Q: The target is an AsnC family protein from Pelagimonas varians: MTCLFVQIQCRPGTTYKVADEIALREFHSELYSTSGQYELLMKLYVPEDEDVGKYINAKLMDIDGIERTFTTLTFKAF

The starting nanobody, numbered sequentially along its chain, is: QVQLQESGGGLVQPGGSLRLSCAASGFTFSNANMRWYRQAPGEEREFVAFITLFGYKTNYADSVKGRFTISRDNGKNTLYLQMNSLKPEDTAVYFCVAGFGAGRDSWGQGTQVTVSS

A model of the two together, with the target as the first chain:
């Protein structure tokens, strides 16, 4: 399993609805509201044989309010 | 420590109503999906109701649809179950359950509901 962090930018006024939709799908490990350019930070684990971009797009498919995402791969936890 | 404390159970006649509460502490309440489960004597635990972090989605077992309403107040760190039109079949210990994603659940101690004629 590969650990990923995804920053999620939400249309104004939709952050809580987006968070609820992600939580309903129950694939995330952690989910936070954040300051800055993005409204949410999600931690999740992806199977190592999966295409990361395709996997993330599939998990977030059809969630209204997501404007963009930024995915950070990790290599080692300290 | 995650702590979940149910209250509001008791003895009620068929057709009556009860409102259960679950006080949560030791975690950020709005980070957890919340559920009610119940367990009758000699039975396995049964799903009753589900509510997402901010309450935009709810789901119910078929046996309670239209009679039970799950709700949450994130300002008071409290989960609720309004139970109307109670039946003897609803007699059980009711458990508050907090879900943190990835199969991580924490369970309360339960509160007894008894519906008797």
């Amino acid at each position: 399993m590969t650990c990923l962090f995804v920053q999620i930018q939400c249309r104004p006024g939709t952050t809580y609805k987006v968070a609820d939709e992600i939580a309903l799908r129950e694939f995330h490990s952690e989910l936070y509201s954040t300051s800055g350019q993005y409204e949410l930070l999600m931690k999740l684990y992806v199977p190592e044989d999966e295409d990361v971009g395709k996997y993330i797009n599939a998990k977030l498919m059809d969630i209204d309010g997501i404007e963009r995402t930024f995915t950070t791969l990790t290599f080692k936890a300290f | 420590q995650v702590q979940l404390q149910e209250s509001g159970g008791g003895l009620v006649q068929p057709g009556g109503s009860l409102r259960l509460s679950c006080a949560a502490s030791g975690f950020t309440f709005s980070n957890a999906n919340m559920r009610w489960y119940r367990q009758a004597p000699g039975e396995e635990r049964e799903f009753v109701a589900f509510i997402t972090l901010f309450g935009y989605k709810t789901n119910y077992a078929d046996s309670v649809k239209g009679r039970f309403t799950i709700s949450r107040d994130n300002g008071k760190n409290t989960l609720y179950l309004q139970m109307n039109s109670l039946k003897p079949e609803d007699t059980a210990v009711y458990f508050c359950v907090a879900g943190f994603g990835a199969g991580r659940d924490s369970w309360g101690q339960g509160t007894q509901v008894t519906v008797s004629s």

A: All structures and binding effects here are computed predictions, with nothing measured in an experiment.

Q: What does N33E, in the binder's CDR1, do?

A: It is predicted to weaken binding greatly. Asn33 rests against the target's Ala23 and hydrogen-bonds to that residue's backbone and to Glu26. The mutant has no reliable pose, but a longer, negative side chain probably sits poorly beside Glu26.

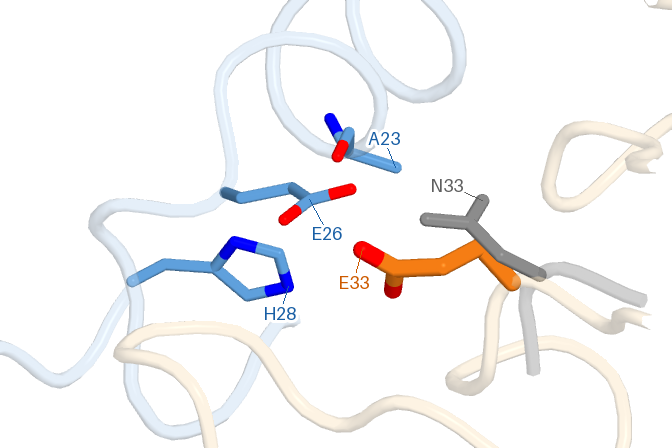
N33E near target Ala23, Glu26 and His28, with the old side chain gray, the new one orange and target residues blue. In every panel, a dashed line is a polar contact in that particular model; the description keeps to bonds found in a majority of the models.

Q: And F50Y, in CDR2?

A: This substitution is predicted to weaken binding. Phe50 lies against the target's Leu24, a hydrophobic contact that may not suit an added hydroxyl, although the mutant's placement is too uncertain to tell.

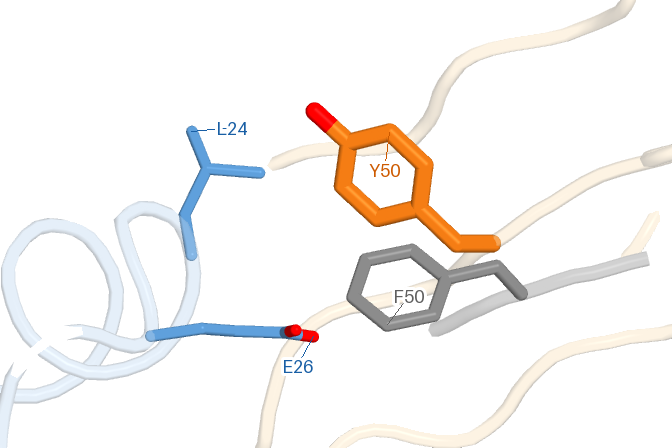
F50Y with target Leu24 and Glu26.

Q: How does N31D fare in CDR1?

A: Weaker binding is predicted. Asn31 only grazes the target's Leu31, and the mutant cannot be placed with confidence, so the contacts do not explain the loss.

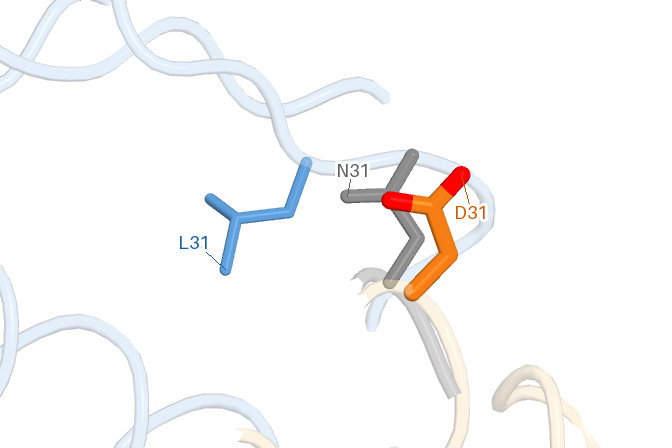
N31D beside target Leu31.

Q: What about G55T, in CDR2?

A: It is predicted to weaken binding sharply. The backbone of Gly55 hydrogen-bonds to the target's Asp20. No dependable pose emerges with threonine, whose branched side chain may distort the turn that presents this backbone.

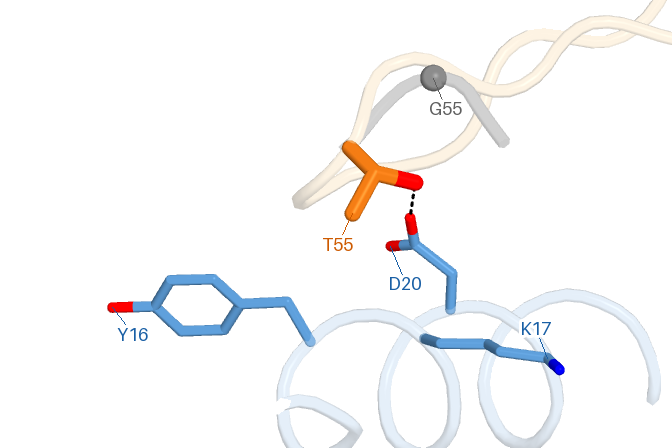
G55T with target Tyr16, Lys17 and Asp20.

Q: What happens with L53Y, in the same loop?

A: L53Y is predicted to strengthen binding, and this mutant replaces the starting design as the running best. Like leucine, Tyr53 touches the target's Ala23 and bonds to Asp20 through its backbone. It adds a hydrogen bond to target His28, while binder Thr52 gains contact with Ala23. A ring with a polar tip seems to suit this spot.

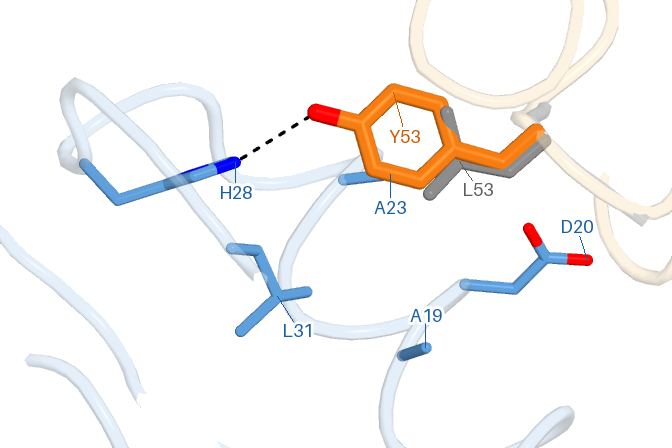
L53Y among target Asp20, Ala23, His28 and Leu31.

Q: Suppose that tyrosine then becomes lysine, Y53K?

A: Predicted binding weakens greatly. Lysine removes the ring that meets the target's Ala23 and the hydroxyl able to bond with His28. Its own contacts are uncertain, but a flexible, charged chain is probably a poor replacement.

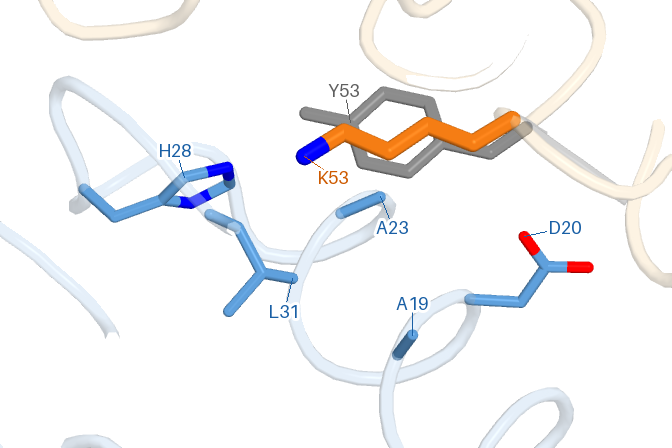
Y53K with target Asp20, Ala23 and His28.

Q: And F54L, next door?

A: It is predicted to weaken binding by a wide margin. In the starting design, Phe54 nestles against the target's helix at Tyr16, Ala19 and Asp20. The mutant lacks a trustworthy pose, and leucine may be too small to cover that surface.

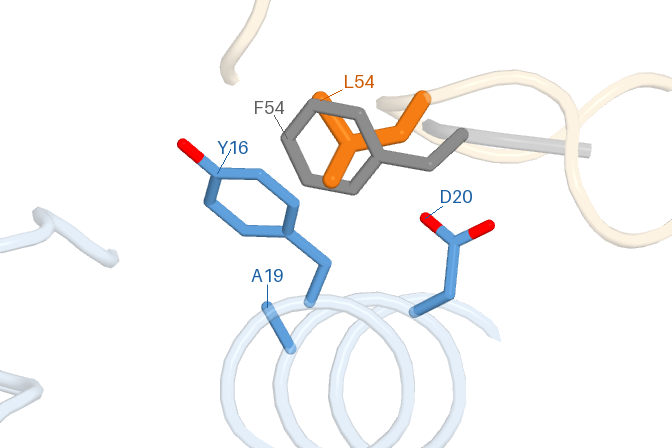
F54L beside target Tyr16, Ala19 and Asp20.

Q: Back in CDR1, what does N33H do?

A: Much weaker binding is predicted, with no clear placement for the mutant. Since both histidine and glutamate fare badly, asparagine's compact amide probably matters for bonding to the target's Ala23 and Glu26, and charge alone is unlikely to be the explanation.

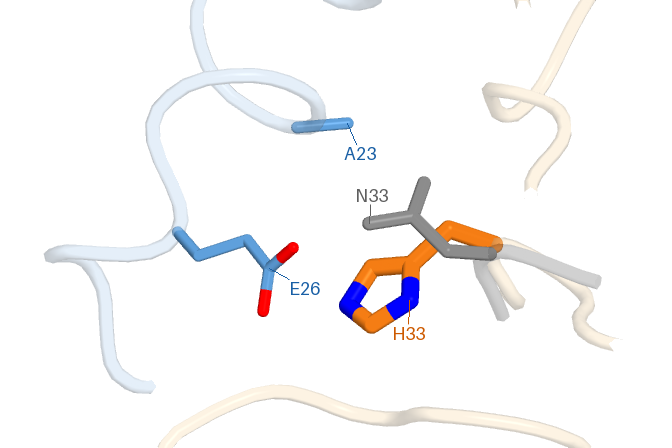
N33H near target Ala23 and Glu26.

Q: How about G99K, in CDR3?

A: This is predicted to strengthen binding greatly, and it joins L53Y in the running best. Gly99 has no consistent target contact, whereas Lys99 leans on the target's Glu26, and binder Ala102 gains contact with target Phe27. A positive charge near the glutamate plausibly helps, though no salt bridge is modelled for the lysine.

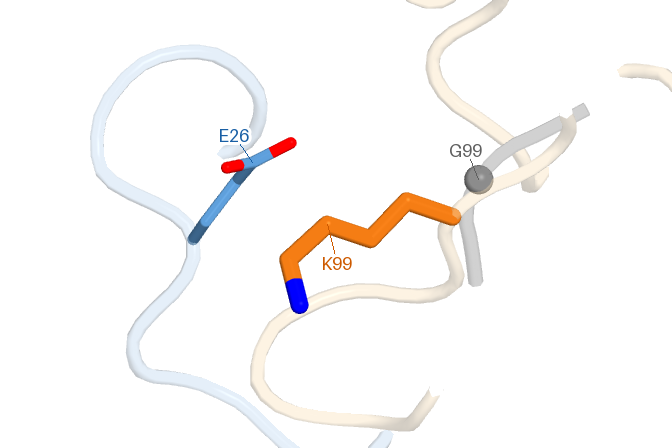
G99K beside target Glu26.

Q: Further along CDR3, what comes of A102T?

A: It is predicted to weaken binding. Ala102 touches the target's Phe27 and forms backbone-to-backbone hydrogen bonds with Glu26 and His28. Thr102 keeps the Phe27 and His28 contacts but loses the bond to Glu26, perhaps because its bulk shifts the loop.

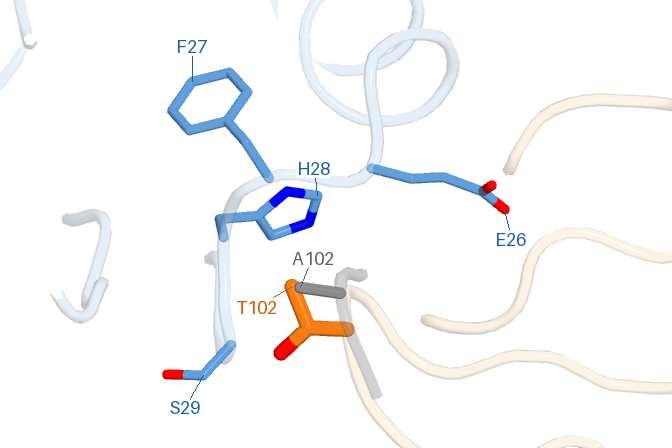
A102T with target Glu26, Phe27 and His28.

Q: What does Y53H do in CDR2?

A: Binding is predicted to weaken. His53 retains the contacts with the target's Asp20 and Ala23, but lacks tyrosine's bond to His28 and its contact, in the running best, with Leu31. Binder Thr52 also loses touch with Ala23. The shorter ring apparently cannot reach as far.

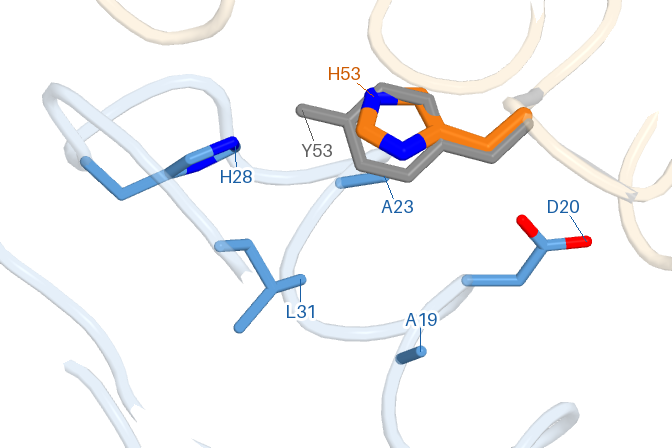
Y53H among target Asp20, Ala23, His28 and Leu31.

Q: And G101N, in CDR3?

A: The substitution is predicted to weaken binding severely. Gly101 merely brushes the target's Glu26 and His28. Asn101 meets target Glu30 and hydrogen-bonds to the Leu31 backbone, and binder Tyr53 picks up target Ala19. However, binder Asn33 loses its hold on Ala23 and Glu26, which likely costs more than the new contacts return.

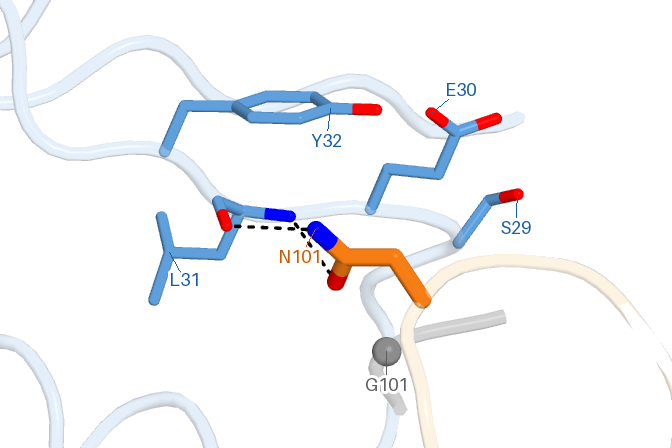
G101N, with the old binder laid onto the new pose, near target Ser29, Glu30, Leu31 and Tyr32.

Q: What is the result of G55V, in CDR2?

A: A large weakening is predicted. As with threonine, the pose is unresolved, so the fate of the backbone bond to target Asp20 is unknown. Both residues branch close to the backbone, suggesting that this turn needs glycine's small size or flexibility.

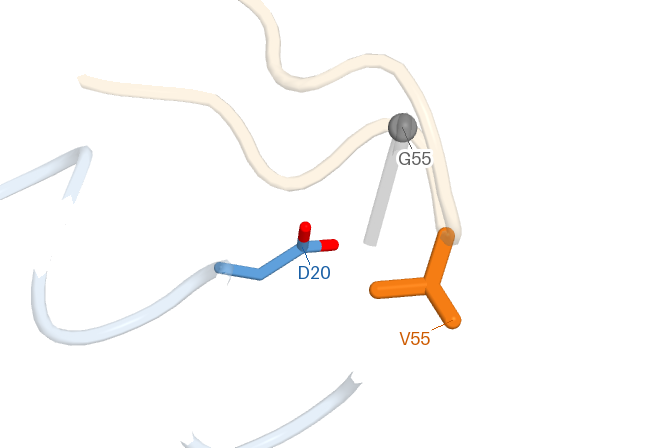
G55V beside target Asp20.

Q: How does K57F, also in CDR2, compare?

A: It is predicted to strengthen binding and is carried into the running best. Lys57 forms a salt bridge with the target's Glu21 and touches Leu24. Phe57 gives up the bridge but lies across Asp20, Glu21 and Leu24, so broader coverage of the helix appears to outweigh the charge pair.

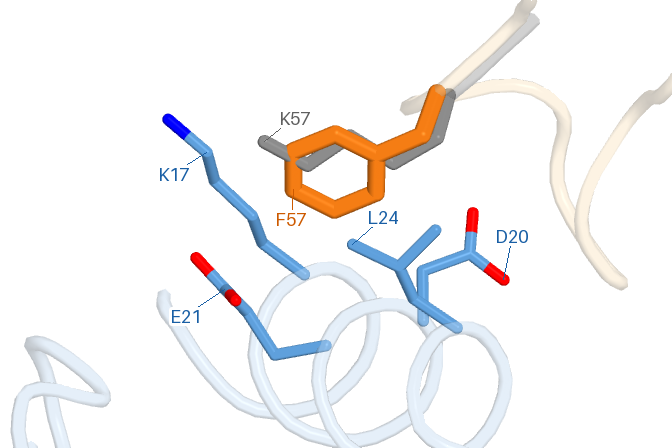
K57F with target Asp20, Glu21 and Leu24.

Q: What about reversing a CDR3 charge with R104E?

A: Predicted binding is essentially unchanged, and the running best keeps Arg104. Although it bonds to the backbone of target Ser29 in the starting design, it has no persistent contact by this stage. Neither does Glu104, which may explain the indifference.

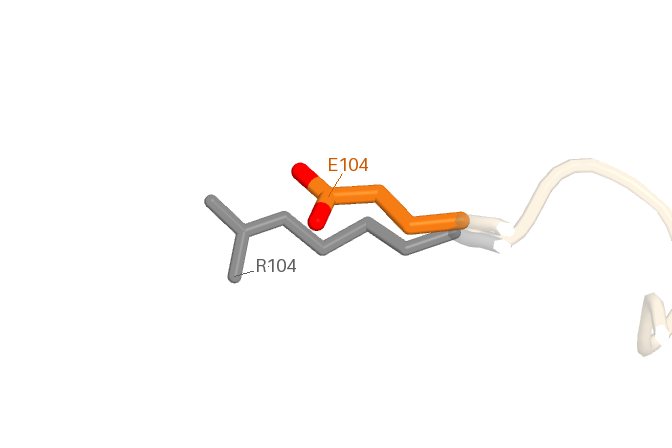
R104E, with no target residue close enough to draw.

Q: And another reversal in that loop, K99D?

A: That is predicted to weaken binding greatly. Where Lys99 rests against the target's Glu26, Asp99 brings a like charge close. Binder Ala102 also loses its contact with target Phe27 and its backbone bond to His28, suggesting that repulsion displaces the loop.

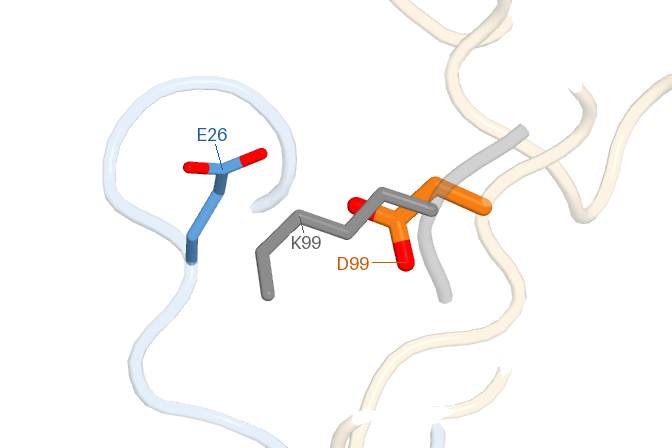
K99D beside target Glu26.

Q: Which design comes out best overall?

A: The one combining L53Y, K57F and G99K, predicted to bind far more strongly than the start, with a confidently modelled interface: QVQLQESGGGLVQPGGSLRLSCAASGFTFSNANMRWYRQAPGEEREFVAFITYFGYFTNYADSVKGRFTISRDNGKNTLYLQMNSLKPEDTAVYFCVAKFGAGRDSWGQGTQVTVSS

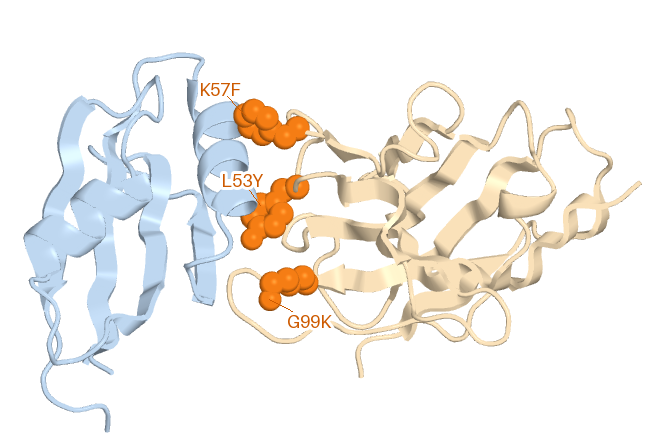
The whole final complex, with the target pale blue, the binder pale orange and side chains that differ from the start as orange spheres.

Q: What does this target want from a binder?

A: The predictions favor a CDR2 that wraps the target's Asp20 in hydrogen bonds, from Thr52 and the backbone of residues 53 to 56, with glycine kept at 55. They also favor aromatic side chains along the target's helix. The binder's Phe54 and Tyr56 cover target Tyr16, its Phe50 and Phe57 cover target Leu24, and its Tyr53 spans target Ala23 and His28.

Around the target's Glu26, they favor the binder's compact Asn33, a salt bridge from Arg35 and a lysine at 99. Small residues at binder positions 101 and 102 appear to let CDR3 settle against target Phe27 and His28.

The predictions argue against negative charge near Glu26, branched residues at binder position 55, giving up the tyrosine at 53 or the phenylalanines at 50 and 54, and gaining new contacts at the expense of those Asn33 already makes.